# Swapping side chains on a minibinder for a Brassica kinase

The starting design is an 89-residue helical minibinder that lies against the helices of a sequence from a Brassica non-specific serine/threonine protein kinase.

Target: MNLISHFAYFVMQTLLKLVSDCSAVALNPSKKETASESPLKVALFSLAKMCSNRQICRQFVKSSELFWVIARLNHSPETNIAHYASVIAAKVGGDS

Starting design: MALNFDDISEEEVIEISARIFKAQGKKGFKKQIKEQMAEAKGKEKKEDFIKVLKKVIKLIDKYAKSLSSSEKKDFKEVFKEAIKEIKKA

Folding the sequences together gives this model.
Amino acid sequence: MNLISHFAYFVMQTLLKLVSDCSAVALNPSKKETASESPLKVALFSLAKMCSNRQICRQFVKSSELFWVIARLNHSPETNIAHYASVIAAKVGGDS
Amino acid sequence: MALNFDDISEEEVIEISARIFKAQGKKGFKKQIKEQMAEAKGKEKKEDFIKVLKKVIKLIDKYAKSLSSSEKKDFKEVFKEAIKEIKKA
Repeated sequence: MNLISHFAYFVMQTLLKLVSDCSAVALNPSKKETASESPLKVALFSLAKMCSNRQICRQFVKSSELFWVIARLNHSPETNIAHYASVIAAKVGGDS
Repeated sequence: MALNFDDISEEEVIEISARIFKAQGKKGFKKQIKEQMAEAKGKEKKEDFIKVLKKVIKLIDKYAKSLSSSEKKDFKEVFKEAIKEIKKA
């Protein structure tokens, strides 16, 4: 087992958990909710980059229960969140 | 499903984790590690996770380019504390 591959798995799971934990706020934003969105943006940006570059990352996202959550984030009123979510959905949905 | 990340870059995965650390802060990132530790069952899996964390600590200075020297110190400390917790359990 490659030690960095094990850490990569930890990192990928963490990114998906951040999406899960933060998505309710992003879909129903209020003027009080600014700090919790920073981890979500990092997670979506990182997932978009990894899914663009590696089939294994696309497969990881596609097999997760959170793919549908990511697809729904296209409707976020926060432009950067919607943009990164659309990139992930396009990369994962376009790869069969 | 067994996923294999053998081809992933050390630089990429360390930098992504550094960005998560910066966004979540020390407490938030500790929570993520603690949740992964809760899934470790048996001595062999705990020892494997310790080896992973020790490797990561050695790579932080080289690859965590988005972190300041002070932030790198805090990031390494989070992993060192996790190793102590695993050994204590």

The binder's helices surround a largely hydrophobic target stripe formed by Phe7, Phe10, Val11, Thr14 and Leu15. Its opening loop sets Phe5 among target Ala8, Tyr9, Met12, Ile56, Cys57 and Phe60. All structures and binding effects here are computed predictions, not measurements. Each variant is built on the best design so far, the current lead.

## I16Q + Q24F + Q36I

Binder Ile16 sits among target Val11, Leu15, Ser46 and Met50. Gln24 touches target Leu18 and Pro39, and Gln36 meets target Phe10. Predicted binding is judged far worse than the lead's. No reliable pose emerges, though making position 16 polar may spoil its hydrophobic packing.

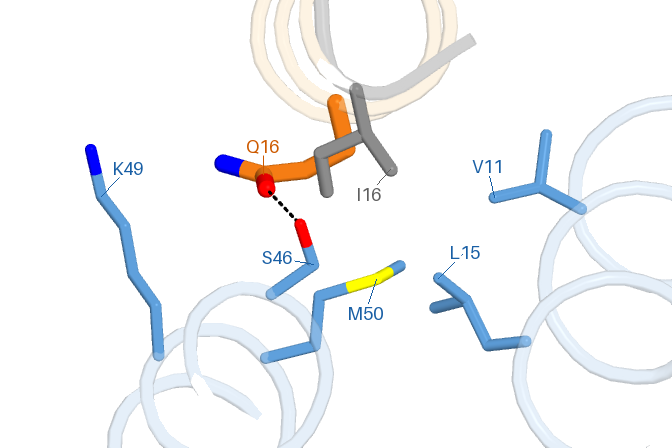
I16Q (old side chain gray, new orange) beside target Val11, Leu15 and Met50 (blue). In every panel, a dashed line is a polar contact in that particular model; a bond that most other predictions lack is treated as absent in the text.

## D7Y + E12W + S17I

Binder Asp7 grazes target Arg54, Glu12 forms a salt bridge with it, and Ser17 rests on target Phe7. After these swaps, the binder is predicted to hold on far more loosely. Its placement is uncertain, but lost charge pairing or crowding at Phe7 could contribute.

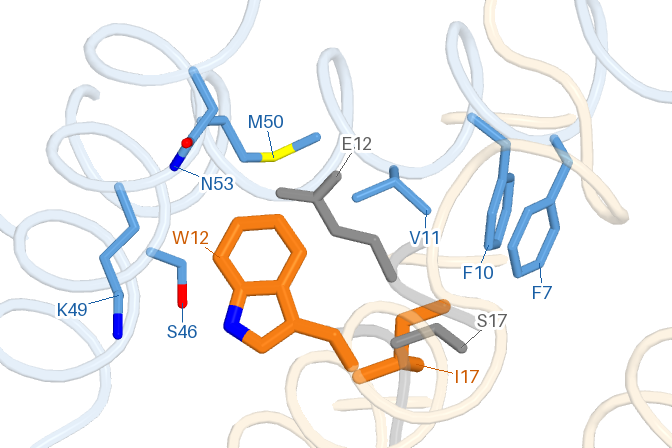
E12W and S17I with target Phe7, Val11, Lys49 and Met50.

## K55P + L59F + F79K

Binder Lys55 lies against target Leu3 and Ile4, Leu59 brushes that Ile4, and Phe79 meets target Phe7. All told, the variant is expected to bind far more weakly. It has no dependable pose. Proline may break the third helix, and lysine would put a charge in hydrophobic surroundings.

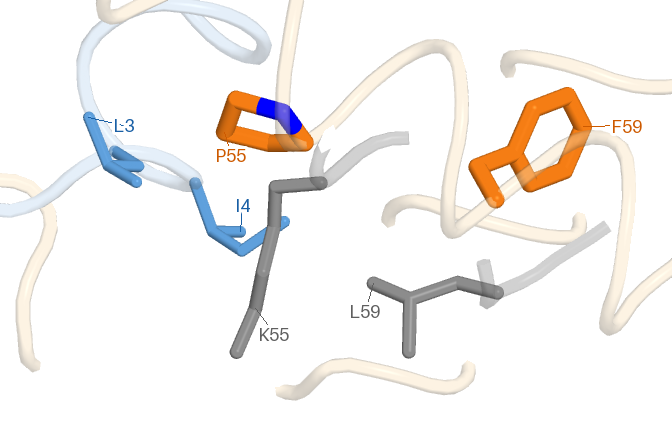
K55P and L59F, laid onto the earlier pose, near target Leu3 and Ile4.

## M1I + E10P + V52I

Binder Met1 makes no lasting contact, Glu10 touches target Ile4, and Val52 touches target Leu3, His6 and Phe7. Against the current lead, the prediction is a tie, so the swaps are dropped. Pro10 and Ile52 keep the same partners, which may explain this, although some packing on target Phe10 and Leu18 disappears.

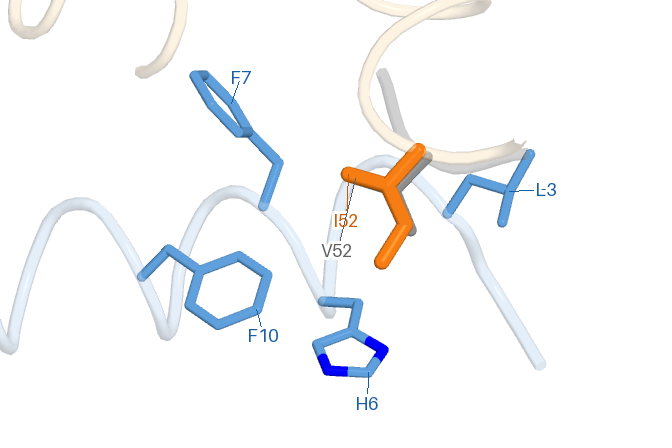
V52I beside target Leu3, His6 and Phe7.

## D6L + Q32S + V56P + F79Q

Binder Asp6 skims target Asn2 and Ser5, Gln32 touches target Thr14, and Val56 and Phe79 both meet target Phe7. Owing to these swaps, the modelled complex weakens. Ser32 and Gln79 scarcely reach the target. Thinner packing and a proline within a helix probably outweigh a new hydrogen bond from binder Glu44 to target His6.

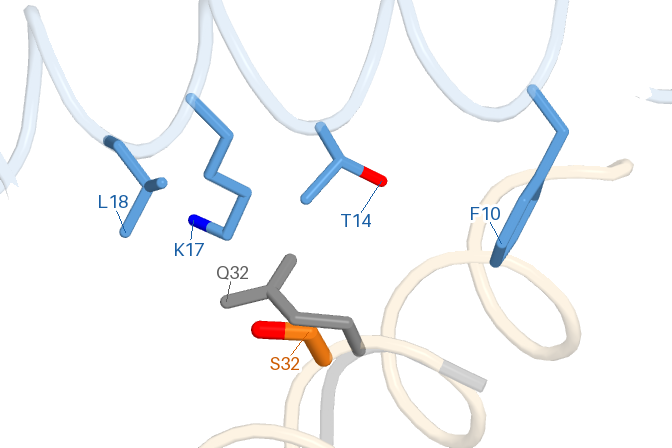
Q32S near target Phe10 and Thr14.

## I14F + I16M + Q36M

Binder Ile14, Ile16 and Gln36 cover target Phe7, Val11 and Phe10, respectively. For predicted binding, this set is highly detrimental. With no trustworthy pose the cause is unclear, but all the replacements are hydrophobic, suggesting that shape matters too.

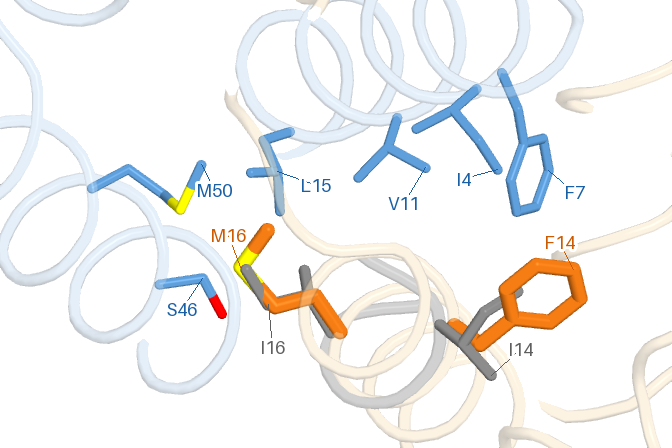
I16M and I14F with target Phe7, Val11, Leu15 and Met50.

## L3F + Q32Y + K55L

Binder Leu3 touches target Ile56 and Phe60, Gln32 touches target Thr14, and Lys55 touches target Leu3 and Ile4. Computed binding is judged better, and this variant replaces the start as the current lead.

Tyr32 spreads across target Phe10, Thr14, Lys17 and Leu18 and hydrogen-bonds to Asp21. Phe3 adds target Gln59, while Leu55 keeps target Leu3. Tyrosine seems suited to a hydrophobic patch with a charged rim, offering both a ring and a hydroxyl, but its contribution is not isolated.

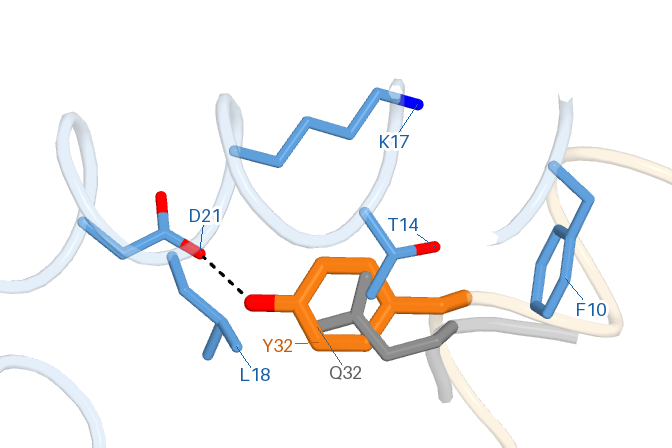
Q32Y with target Phe10, Thr14, Lys17, Leu18 and Asp21.

## F3W + N4D + D6S + E11K

Binder Phe3 covers target Ile56, Gln59 and Phe60, and Asp6 now hydrogen-bonds to target Asn2 and Ser5. Binder Asn4 makes only glancing contact, and Glu11 none that lasts. The variant is predicted to hold on about as tightly as the lead, which stays. Trp3 adds target Tyr9 and Ser63, while Ser6 loses the Asn2 bond, so gains and losses may cancel.

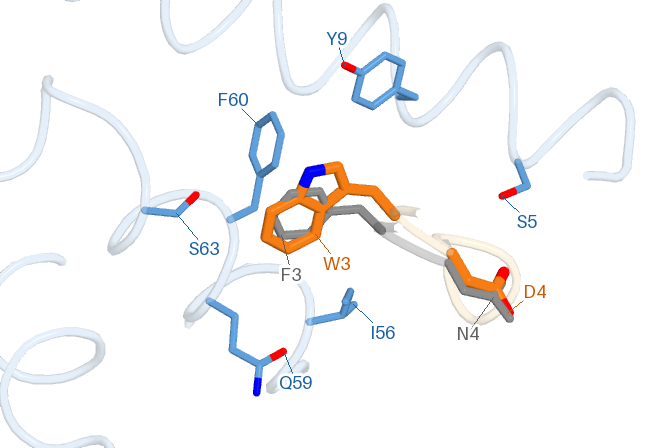
F3W and N4D near target Ser5, Tyr9, Ile56 and Phe60.

## F3L + V13D + R19L + Y32L

Binder Val13 nestles among target Ile4, Phe7, Ala8 and Val11, and Arg19 grazes target Val42. Phe3 and Tyr32 cover the patches around target Phe60 and Thr14. Overall, predicted binding is far weaker.

The pose shifts, and Asp13 pairs with target Arg54. Binder Leu3 disengages, Leu32 covers less, and Phe5 loses target Ala8, Tyr9 and Met12. A charge in valine's hydrophobic site plausibly pulls the binder out of register.

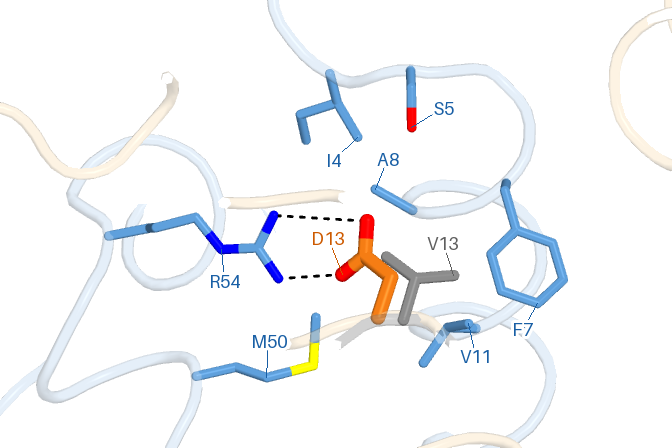
V13D with target Phe7, Ala8, Val11 and Arg54.

## V13I + A23W + D48F + V56M

Binder Val13 and Val56 flank target Phe7, Ala23 touches target Pro39 and Val42, and Asp48 skims target Met1 and Leu3. In predicted binding, the advantage goes to the current lead by a wide margin. Trp23 and Phe48 gain contacts, while Ile13 loses target Ile4 and binder Ile14 loses target Phe7. These changes hardly explain so large a drop, though added bulk may prevent close seating.

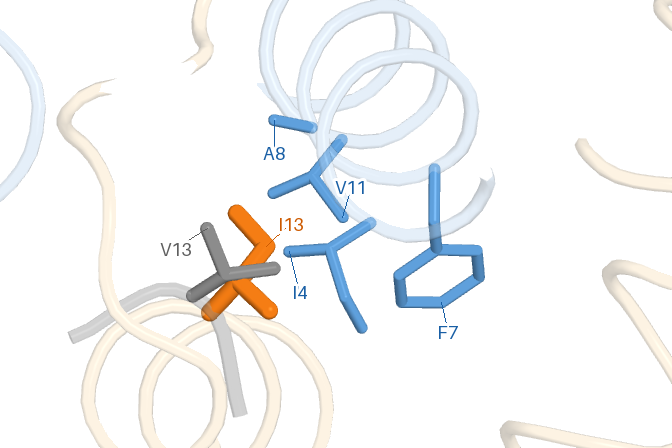
V13I among target Ile4, Phe7, Ala8 and Val11.

## E12D + Q24V + D48I + V52T

Binder Glu12 pairs with target Arg54, and Gln24 touches target Leu18 and Pro39. Asp48 hardly reaches the target, while Val52 meets target Leu3 and Phe7. With these swaps, the modelled complex strengthens, and all are carried into the new lead.

Asp12 pairs with target Lys49, and Ile48 leans on target His6. Val24 keeps target Pro39, and Thr52 keeps target Phe7. Exchanging a barely engaged charge for hydrophobic packing at 48 may help, as may the rerouted salt bridge.

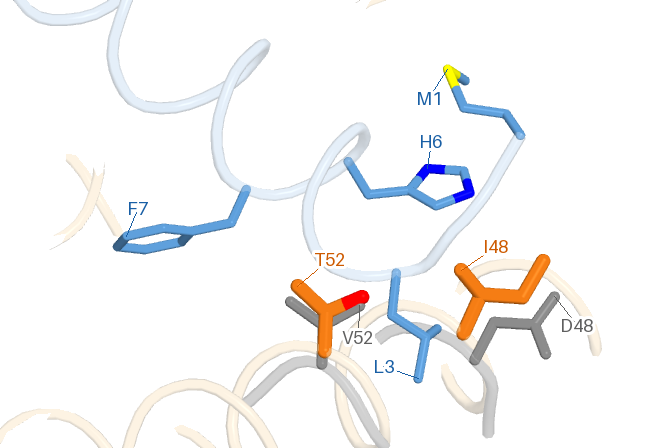
V52T and D48I near target Leu3, His6 and Phe7.

## N4A + D12P + I16F + K51Q

Binder Asn4 is peripheral, Asp12 pairs with target Lys49, Ile16 covers target Val11 and Leu15, and Lys51 touches target Leu3. The combination is predicted to be detrimental. Pro12 loses the salt bridge, and Phe16 trades Val11 and Leu15 for target Phe45 and Lys49, suggesting that the ring does not fit isoleucine's site.

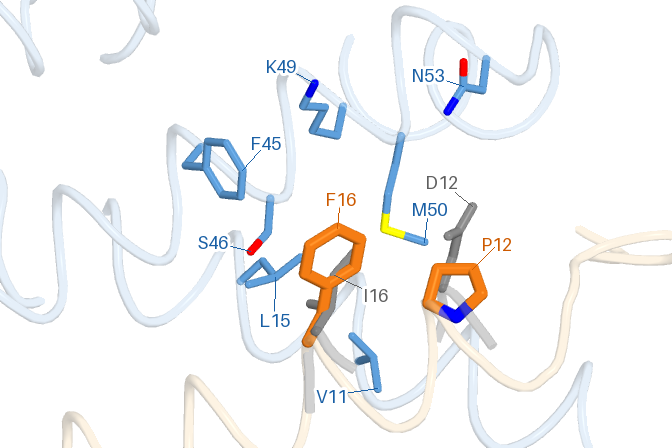
I16F and D12P with target Val11, Leu15, Phe45 and Lys49.

## E10P + D12P + I14P + I33F

Binder Glu10, Asp12, Ile14 and Ile33 contact target Ile4, Lys49, Phe7 and Phe10, respectively. Modelled binding is judged worse than the lead's. Pro10 and Phe33 keep their partners, but the salt bridge and the packing at position 14 vanish. Lacking a backbone NH, the clustered prolines may also loosen the first helix.

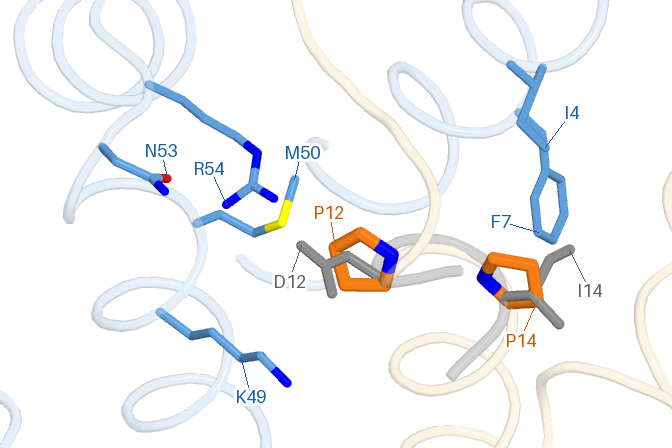
D12P and I14P near target Phe7, Lys49 and Arg54.

## N4D + D12E + I16L

Binder Asn4 brushes target Met1, Ser5 and Ile56, Asp12 pairs with target Lys49, and Ile16 spans target Val11, Leu15, Ser46 and Met50. The expected grip is about as tight as before, so the lead stands. Asp4 hydrogen-bonds to target Ser5, Glu12 pairs with target Arg54, and Leu16 retains Val11 and Leu15. Either acid appears workable at position 12.

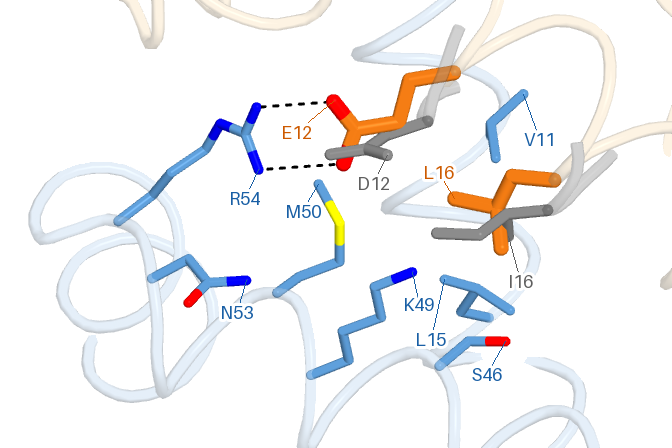
I16L and D12E with target Val11, Leu15, Lys49 and Arg54.

## F5Y + D6Y + V13L + K31R

Binder Phe5 fills the pocket around target Met12, and Asp6 hydrogen-bonds to target Asn2 and Ser5. Val13 sits by target Phe7, and Lys31 pairs with target Asp21. All told, the variant is predicted to bind more weakly.

Tyr5 keeps only target Ile56 as Tyr6 takes over much of the pocket. Binder Phe3 loses its packing, and Arg31 makes no salt bridge. The pocket may disfavor a hydroxyl at position 5, rearranging the loop.

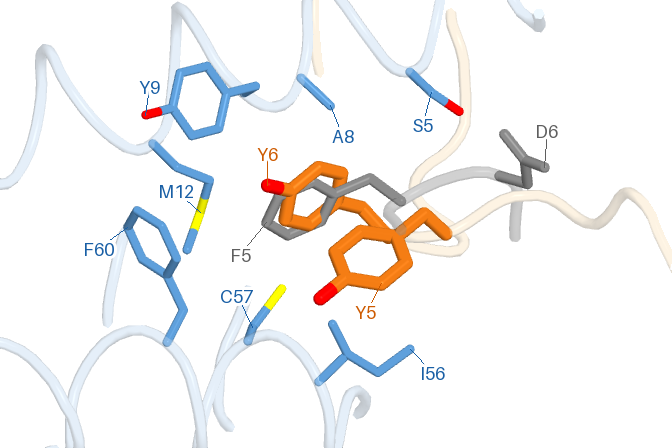
F5Y and D6Y with target Ala8, Tyr9, Met12 and Ile56.

## D6K + I8F + F29W

Binder Asp6 bonds to target Asn2 and Ser5, Ile8 touches target Ala8 and Met50, and Phe29 meets target Phe10. Head to head, the prediction favors the current lead. Both new rings reach more of the target, but Lys6 loses the hydrogen bonds and binder Val13 loses target Val11. Extra bulk may come at its neighbors' expense.

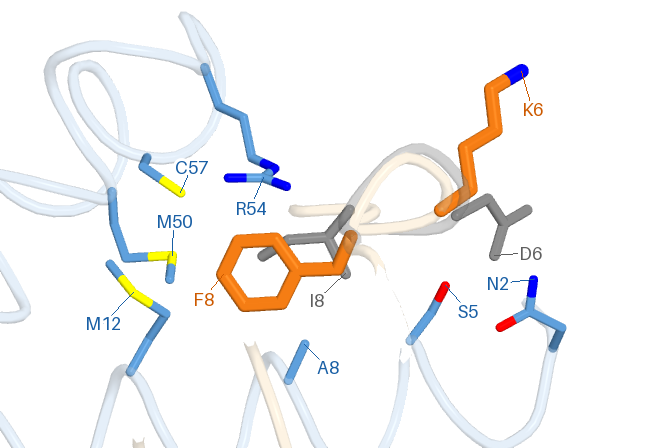
I8F and D6K near target Asn2, Ser5, Met12 and Met50.

## The final design and what the target wants

The best design by prediction carries L3F + Q32Y + K55L and E12D + Q24V + D48I + V52T.

Final sequence: MAFNFDDISEEDVIEISARIFKAVGKKGFKKYIKEQMAEAKGKEKKEIFIKTLKLVIKLIDKYAKSLSSSEKKDFKEVFKEAIKEIKKA

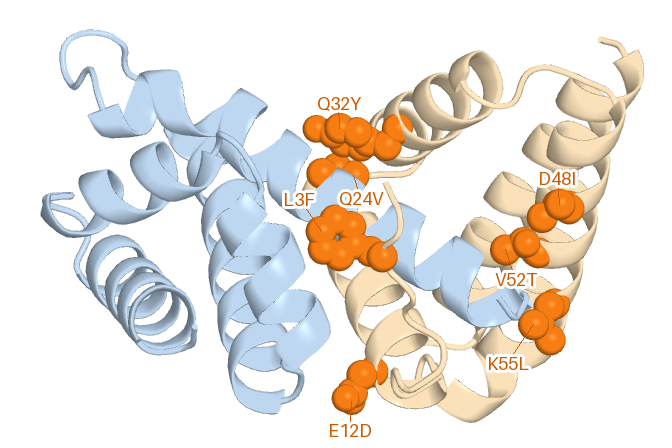
The final complex, with the target pale blue, the binder pale orange and side chains changed from the start as orange spheres.

Because swaps come in groups, preferences at single positions are inferences. The predictions favor an opening loop with an aromatic at 3, phenylalanine at 5 and hydrogen bonding at 6. Along the target's hydrophobic stripe, they favor binder Val13, Ile14 and isoleucine or leucine at 16, with Val56 and Phe79 helping enclose target Phe7. At the edges, they favor an acid at 12 facing target Lys49 or Arg54, tyrosine at 32 reaching target Asp21, and isoleucine at 48 against target His6.

They disfavor variants with charge or extra bulk at 13, polar residues at 79, or proline at 12, 14, 55 or 56. Larger side chains look unhelpful when their new contacts displace existing packing.